# Side-chain changes in a minibinder for a moth odorant-binding protein

A phenylalanine stands out on a helical surface of the target, among methionines and charged residues. The target is general odorant-binding protein 28a-like isoform X4, from Noctuidae, and the binder is a helical minibinder of 94 residues. All structures and binding effects described here are computed, and none has been measured.

Target sequence: MIVRFLLCLYIVEFYGAHARTDQEIKAWFFREGMDCNIEHPISPKEMLELKENKIPDTNNAKCFVACVFKKTGMLDSKGMFDAENSIAMTQKDFANDPNRLESSKKLLEACKKVNDEAVSDGEKGCERSVLLHKCFVETAPQLGIKLP

Starting binder: SIEAIIPRLIGQIKDLFVELYIAVTHLSEMLAAGDEADPKEIEETKARIRSLAAQIKVLVAQLKDAIAKSKEGSIPARRFLQFVKVFLKENLGE

Predicted starting complex, target first:
């Protein structure tokens, strides 16, 4: 494990970016979540609930999710779902797994519709982040996708 | 300077937390696998989790000291410290 990890870092430094493993993607979300907890304090228990595809029904938890989506490029600065950026990241991460790439692209395309929903929090994205998360949770099983 | 120490300590704690998250996730996966999991690897992962938690606690103590010496009050650092303390207590019994 550690030798494989060091080799990946060496290759990235020498040849540029590489496709990320599922564990690297999860670690990235967790690191961004720690930064977002500064602005939107949630308990580690609430963070674990979010990992189980549950958004606590508090404005603070919703805005925490929006913060993570913005930092990872899934929401833009106006709080809209950035499907183009999300598809671009999927193309890099799943370049060597065409079935997963195609399924993930279908999920992202299907969830563009969350941008058509009315929200009351303007550019914060807290309400839209819930709509986007709900769309992923509801749509992913229909496409045979296991969410990370 | 104190202004440089606080961001450095936060960065170090975040790096250890990423390693801790990976180790806890790996342990959870092995425990879910039941009889297929290697008992030696389970114990090694538990030992690594304990070692990471101990290292984080040392850095948390240094961060607490640095915050106490700061004249400006560091609301982001205090919020980060609160998250770390709660996480260790609620999830690892620390």
């Amino acid at each position: 494990m550690i030798v494989r990890f060091l080799l990946c870092l060496y290759i990235v430094e020498f040849y540029g970016a590489h496709a990320r493993t599922d564990q690297e993607i999860k670690a990235w979300f967790f690191r961004e979540g720690m930064d977002c907890n500064i602005e939107h304090p949630i308990s580690p228990k609430e963070m674990l609930e979010l990992k189980e595809n549950k958004i606590p029904d508090t404005n603070n938890a919703k805005c925490f999710v929006a913060c993570v989506f913005k930092k990872t490029g899934m929401l833009d600065s106006k709080g809209m779902f950035d499907a183009e950026n999300s598809i671009a990241m999927t193309q890099k991460d799943f370049a060597n797994d065409p079935n997963r790439l195609e399924s993930s692209k279908k999920l992202l395309e299907a969830c563009k519709k969350v941008n058509d929903e009315a929200v009351s929090d303007g550019e914060k994205g807290c309400e839209r982040s819930v709509l986007l998360h709900k769309c992923f949770v509801e749509t992913a099983p229909q496409l045979g996708i296991k969410l990370p | 300077s104190i202004e440089a120490i606080i961001p450095r300590l936060i960065g170090q704690i975040k790096d250890l937390f990423v390693e801790l998250y990976i180790a806890v996730t790996h342990l959870s996966e092995m425990l879910a696998a039941g009889d297929e999991a290697d008992p030696k690897e389970i114990e090694e992962t538990k030992a690594r989790i304990r070692s990471l938690a101990a290292q984080i606690k040392v850095l948390v103590a240094q961060l607490k000291d640095a915050i106490a010496k700061s004249k400006e009050g560091s609301i982001p650092a205090r919020r980060f410290l609160q998250f770390v303390k709660v996480f260790l207590k609620e999830n690892l019994g620390e």

Each round alters the baseline, the best binder so far. The first baseline is the starting binder, which the model cannot place reliably on the target.

## Round 1: valine in place of Pro76

Valine at 76 scores about level with the baseline and is not kept. It rests against target Ile38 from binder helix 3, but this nonpolar contact brings no clear advantage.

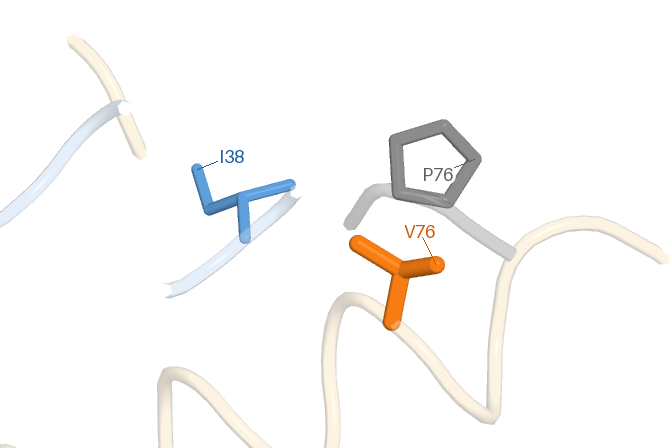
Valine in place of Pro76 near target Ile38, with the old side chain gray, the new one orange and the target residue blue. Dashes in these pictures mark polar contacts in a single prediction; some don't hold up in repeat predictions, and the text doesn't count them.

## Round 2: threonine in place of Ile22, aspartate in place of Lys85

This pair is computed to be unfavorable. It makes helix 1 more polar and reverses a charge on helix 3. Neither version docks reliably, so contacts offer no explanation.

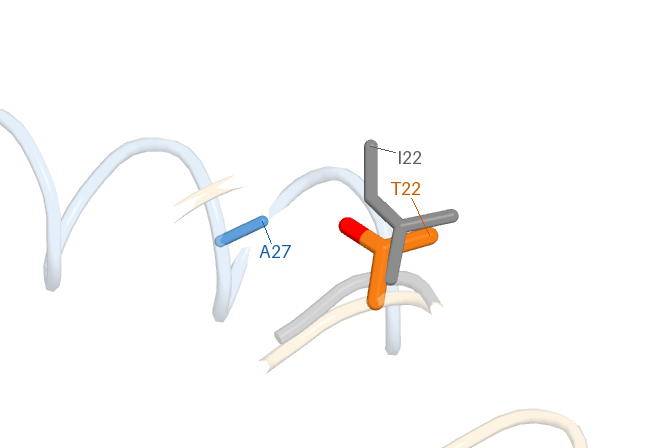
Threonine in place of Ile22 near target Ala27, with the old binder laid onto the new pose.

## Round 3: glutamate in place of Lys64

Glutamate at 64 comes out behind in the prediction. The charge reversal lies on helix 2, and with the binder's placement still uncertain, the cause is unclear.

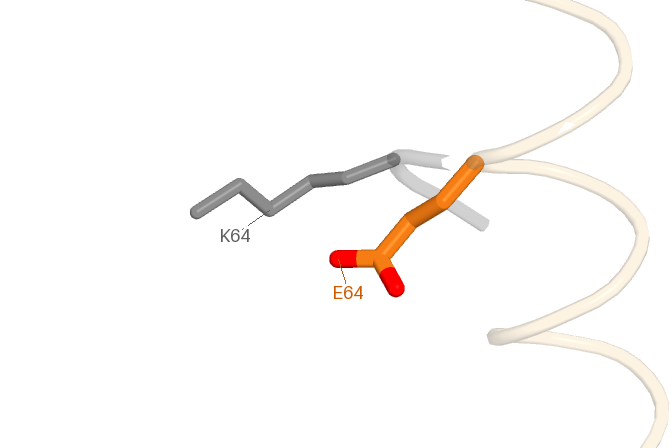
Glutamate in place of Lys64, with no target residue near enough to draw.

## Round 4: methionine in place of Phe17

With methionine at 17, the design is far more likely to bind, by the model, and becomes the baseline. The binder now has a defined position, with Met17 on helix 1 against target Phe30 and Met34. A flexible nonpolar chain probably fits this patch more easily than a rigid ring.

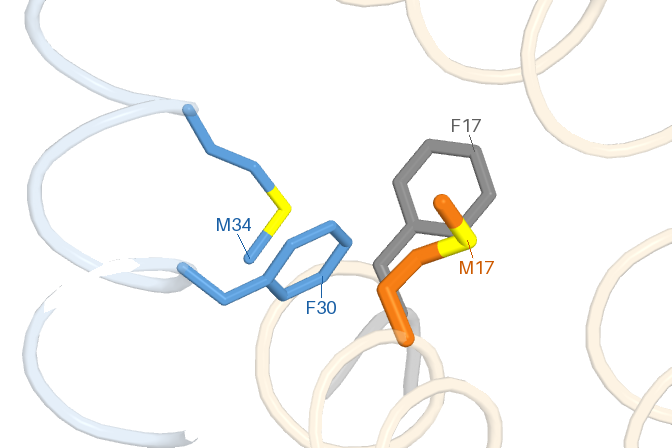
Methionine in place of Phe17, with target Phe30 and Met34.

## Round 5: tyrosine in place of Arg79

Tyrosine at 79 is computed to be roughly neutral, so arginine stays. This helix 3 position keeps its backbone hydrogen bond to target Asn37 and its contact with target Pro41, but lets go of target Ile38. Nearby, binder Gln82 gains contacts while binder Phe83 leaves target Asn37, and these shifts may cancel.

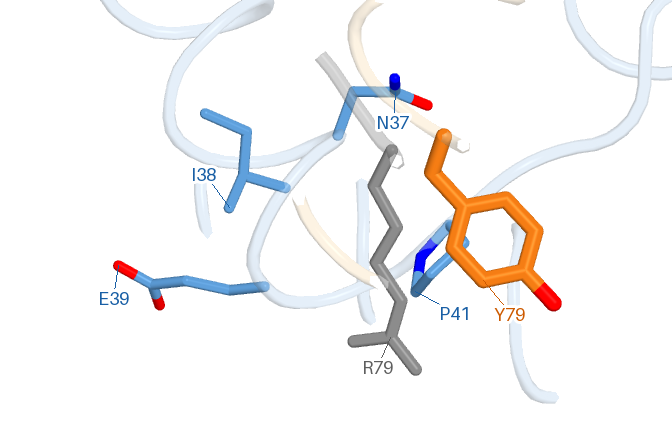
Tyrosine in place of Arg79, with target Asn37, Ile38, Glu39 and Pro41.

## Round 6: glutamate in place of Lys40, alanine in place of Glu43

The pair scores about the same as the baseline and is set aside. Neither helix 2 position holds a lasting contact with the target before or after, which likely explains the indifference.

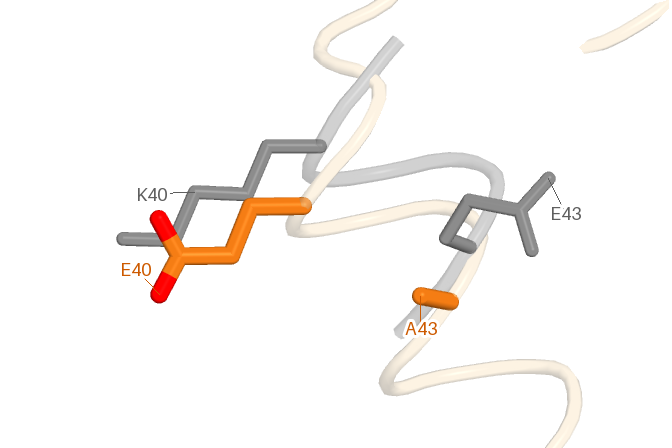
Glutamate in place of Lys40 and alanine in place of Glu43, with no target residue in range.

## Round 7: valine in place of Ile22

Valine at 22 comes out about even and is not adopted. The shorter side chain still meets target Gln23 but no longer reaches target Ala27, suggesting that the latter contact is dispensable.

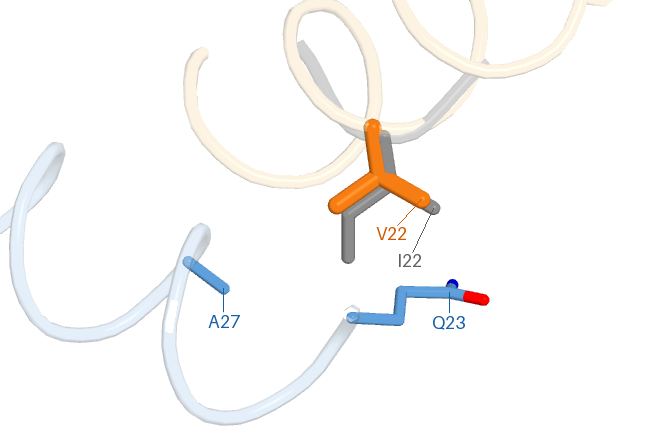
Valine in place of Ile22, with target Gln23 and Ala27.

## Round 8: serine in place of Glu29

Serine at 29 hardly moves the prediction, and the baseline stands. The salt bridge from helix 1 to target Lys26 disappears, while binder Thr25 gains a hydrogen bond to target Gln23. The bridge may be worth little, or the new bond may compensate.

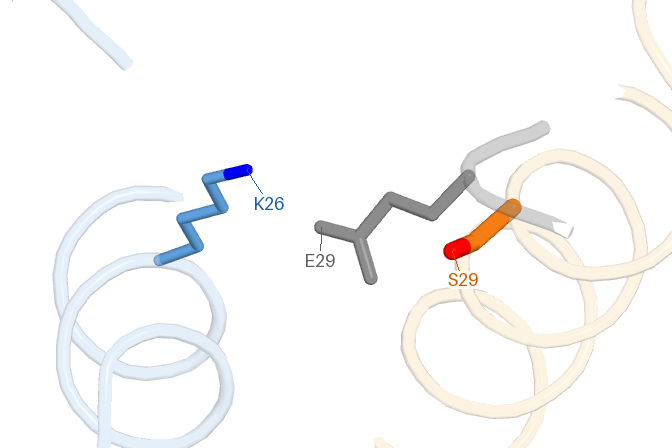
Serine in place of Glu29, with target Lys26.

## Round 9: phenylalanine in place of Tyr21

Phenylalanine at 21 scores on a par with the baseline, which keeps tyrosine. Either ring on helix 1 lies against target Lys26 and Phe30, and phenylalanine adds target Ala27. The hydroxyl appears unnecessary.

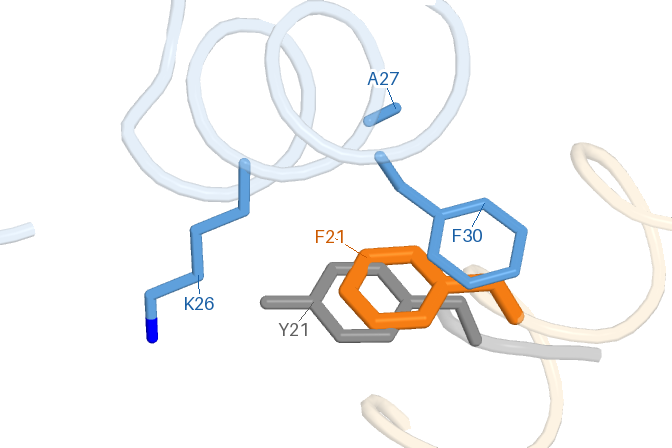
Phenylalanine in place of Tyr21, with target Lys26, Ala27 and Phe30.

## Round 10: tryptophan in place of Val18

Tryptophan at 18 is computed to be strongly unfavorable. Both side chains touch target Ala27 and Arg31, so the contacts alone do not explain the drop. The bulky indole may crowd helix 1 where it approaches the target.

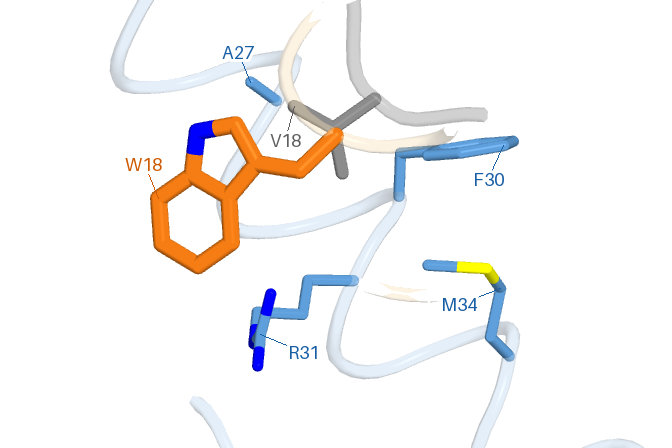
Tryptophan in place of Val18, with target Ala27, Phe30, Arg31 and Met34.

## Round 11: valine in place of Glu90

Valine at 90 comes out ahead in the prediction and joins Met17 in the baseline. Glutamate on helix 3 meets only target Leu48, whereas valine nestles among target Pro44, Met47 and Leu48. Binder Phe87 also reaches target Met47. This greasy patch plausibly prefers a small hydrocarbon to a carboxylate, which is costly to strip of water.

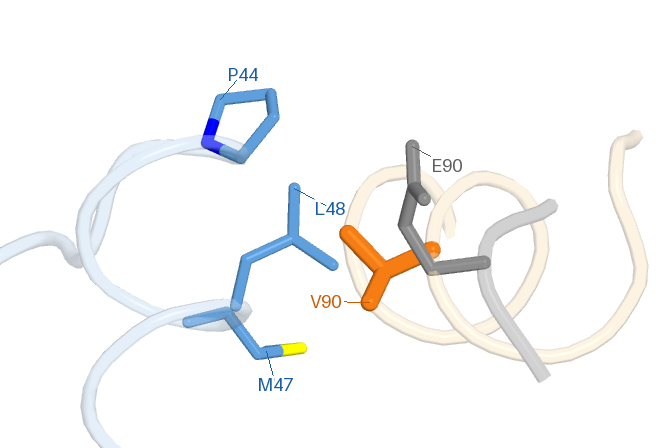
Valine in place of Glu90, with target Pro44, Met47 and Leu48.

## Round 12: methionine in place of Gln82, arginine in place of Phe87

Together these helix 3 changes score far below the baseline. Met82 gives up glutamine's hydrogen bonds to target Asn37 and the backbone of target Ile42. Arg87 stays on target Phe30 but loses target Met47, and binder Glu29 and Arg79 shed contacts too. The missing bonds, a charge on a nonpolar surface, or both could be responsible.

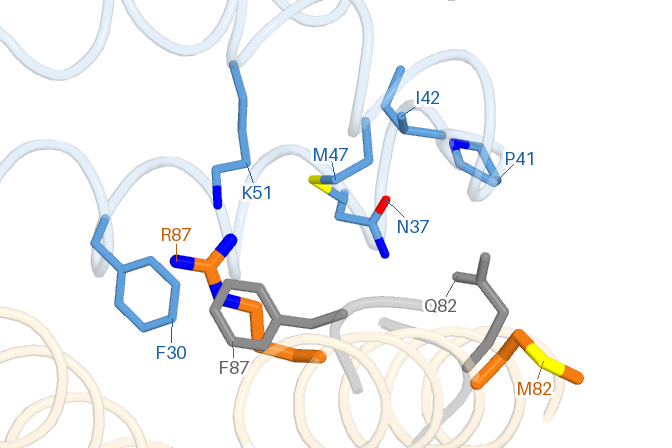
Methionine in place of Gln82 and arginine in place of Phe87, with target residues including Phe30, Asn37, Ile42 and Met47.

## Round 13: isoleucine in place of both Phe83 and Val90

The two isoleucines make the design far less likely to bind, by the model. Phe83 on helix 3 spans target Phe30, Met34, Asn37 and Met47, but Ile83 reaches only target Asn37 and Ile38. Ile90 slips off the patch that valine occupies, and binder Val86 and Phe87 lose target Met47. This stretch of helix seems to lift away, though neither change can be singled out.

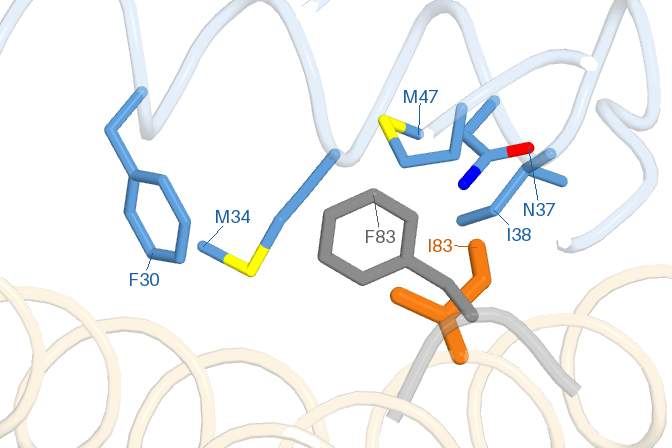
Isoleucine in place of Phe83, with target Phe30, Met34, Asn37, Ile38 and Met47.

## Round 14: aspartate in place of Lys14, valine in place of Met17

This helix 1 pair comes out behind in the prediction. Lys14 lies along target Met34 and pairs with target Asp35, while Asp14 forms a salt bridge to target Arg31 instead. Val17 keeps target Phe30 but falls short of target Met34. Uncovering that methionine from both positions may be the cost.

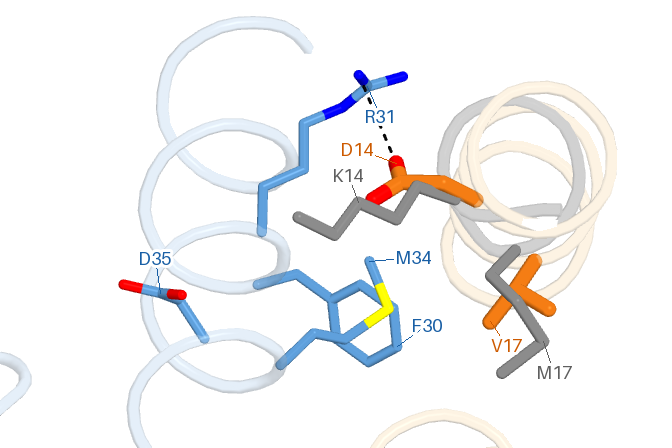
Aspartate in place of Lys14 and valine in place of Met17, with target Phe30, Arg31, Met34 and Asp35.

## Round 15: leucine in place of Phe87

Leucine at 87 scores far below the baseline. It retains target Phe30 and Met47 and even adds target Met34, so its own contacts do not account for the result. Binder Ile22 and Arg79 lose contacts, hinting that a flat ring at 87 helps seat the whole binder.

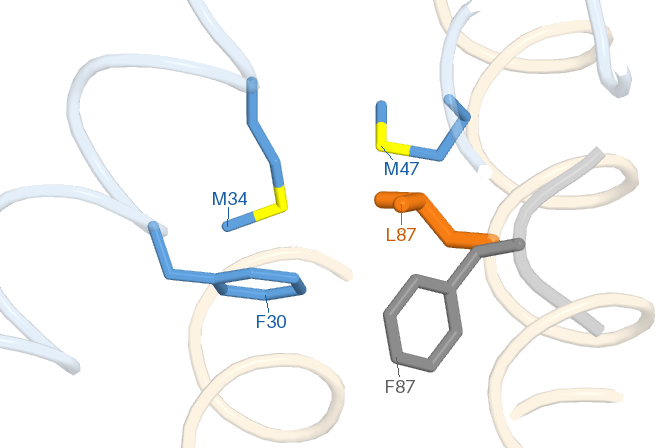
Leucine in place of Phe87, with target Phe30, Met34 and Met47.

## Round 16: asparagine in place of Ile22, tyrosine in place of Phe87

The pair is computed to be favorable, and both changes enter the baseline. Asn22 leaves target Ala27 but adds a hydrogen bond to target Gln23, a natural partner for an amide. Tyr87 keeps a ring against target Phe30 and Met47. Binder Tyr21 and Thr25 pick up target Ala27 and Gln23, respectively. The gain cannot be assigned to either change alone.

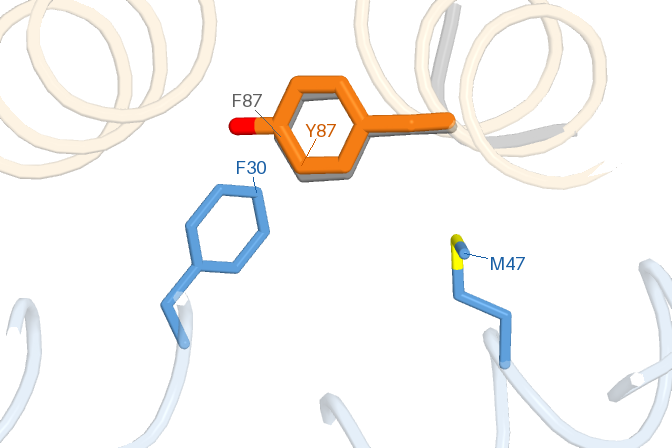
Tyrosine in place of Phe87, with target Phe30 and Met47.

## Round 17: leucine in place of Phe83

With leucine at 83, the design is less likely to bind, by the model. Leucine holds target Met34 and Asn37 but misses target Phe30 and Met47, and binder Gln82 loses its hydrogen bonds to the target. Like isoleucine, it seems too small to bridge the surface that the ring covers.

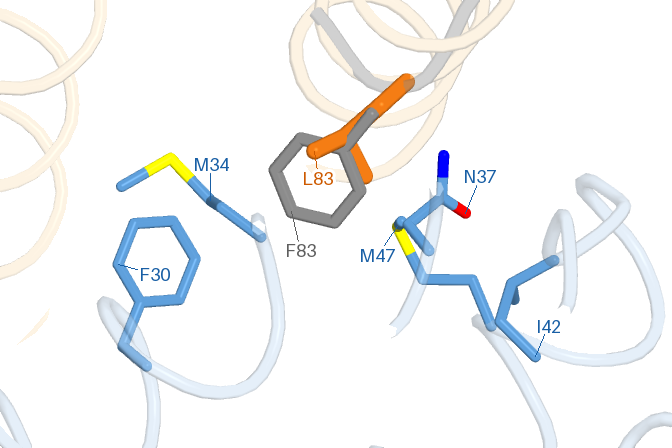
Leucine in place of Phe83, with target Phe30, Met34, Asn37, Ile42 and Met47.

## Round 18: tryptophan in place of Lys14, isoleucine in place of Val90

These changes come out far behind in the prediction, and the model can no longer place the binder reliably. Tryptophan cannot reproduce lysine's salt bridge to target Asp35, and isoleucine may fit poorly among target Pro44, Met47 and Leu48. Without a dependable structure, both explanations are tentative.

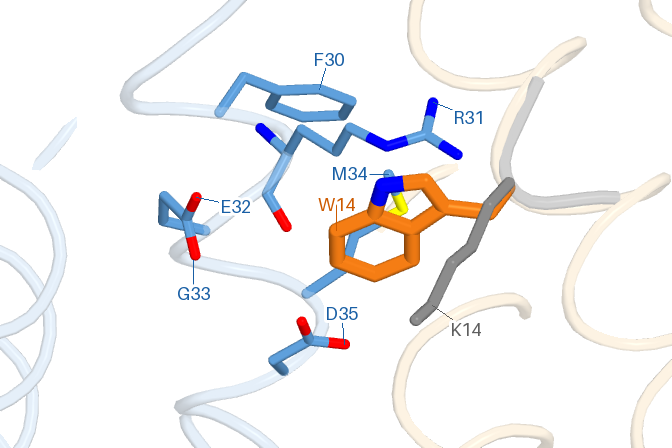
Tryptophan in place of Lys14, laid onto the earlier design's pose beside target Phe30 through Asp35.

## The resulting design and the target's preferences

The best design is that of round 16, which carries Met17, Asn22, Tyr87 and Val90. It scores far above the start, and its interface is predicted with confidence.

Final binder: SIEAIIPRLIGQIKDLMVELYNAVTHLSEMLAAGDEADPKEIEETKARIRSLAAQIKVLVAQLKDAIAKSKEGSIPARRFLQFVKVYLKVNLGE

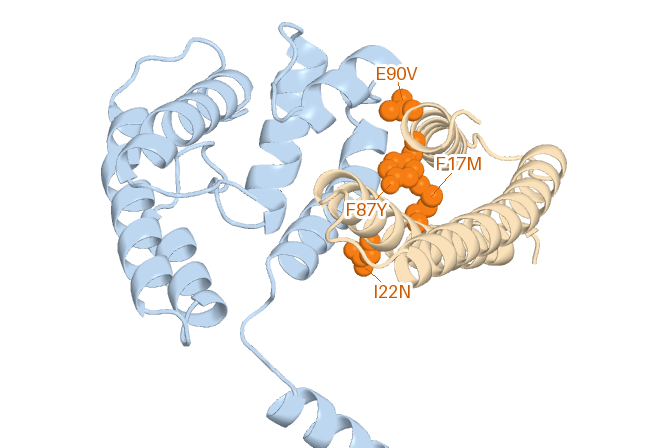
The final complex, with the target pale blue, the binder pale orange and side chains that differ from the start as orange spheres.

The predictions favor covering target Phe30, Met34 and Met47 with well-fitted nonpolar side chains from binder helices 1 and 3. That means flexible methionine at 17, aromatic rings at 83 and 87, and compact valines at 18 and 90 on the flanks. Either tyrosine or phenylalanine serves at 21.

Around this core, the favored design matches polar groups. Binder Lys14 and Asp15 pair with target Asp35 and Arg31, binder Asn22 bonds to target Gln23, and binder Arg79 and Gln82 bond to target Asn37 and nearby backbone. The separate worth of these links is less certain.

The model tolerates the changes tried at binder positions 29, 40, 43 and 79. It disfavors phenylalanine at 17, tryptophan at 18, glutamate at 90 and leucine at 83 or 87. Isoleucine at 90 and replacements for Lys14 or Gln82 also deserve caution, although they fall behind only in rounds that include a second change.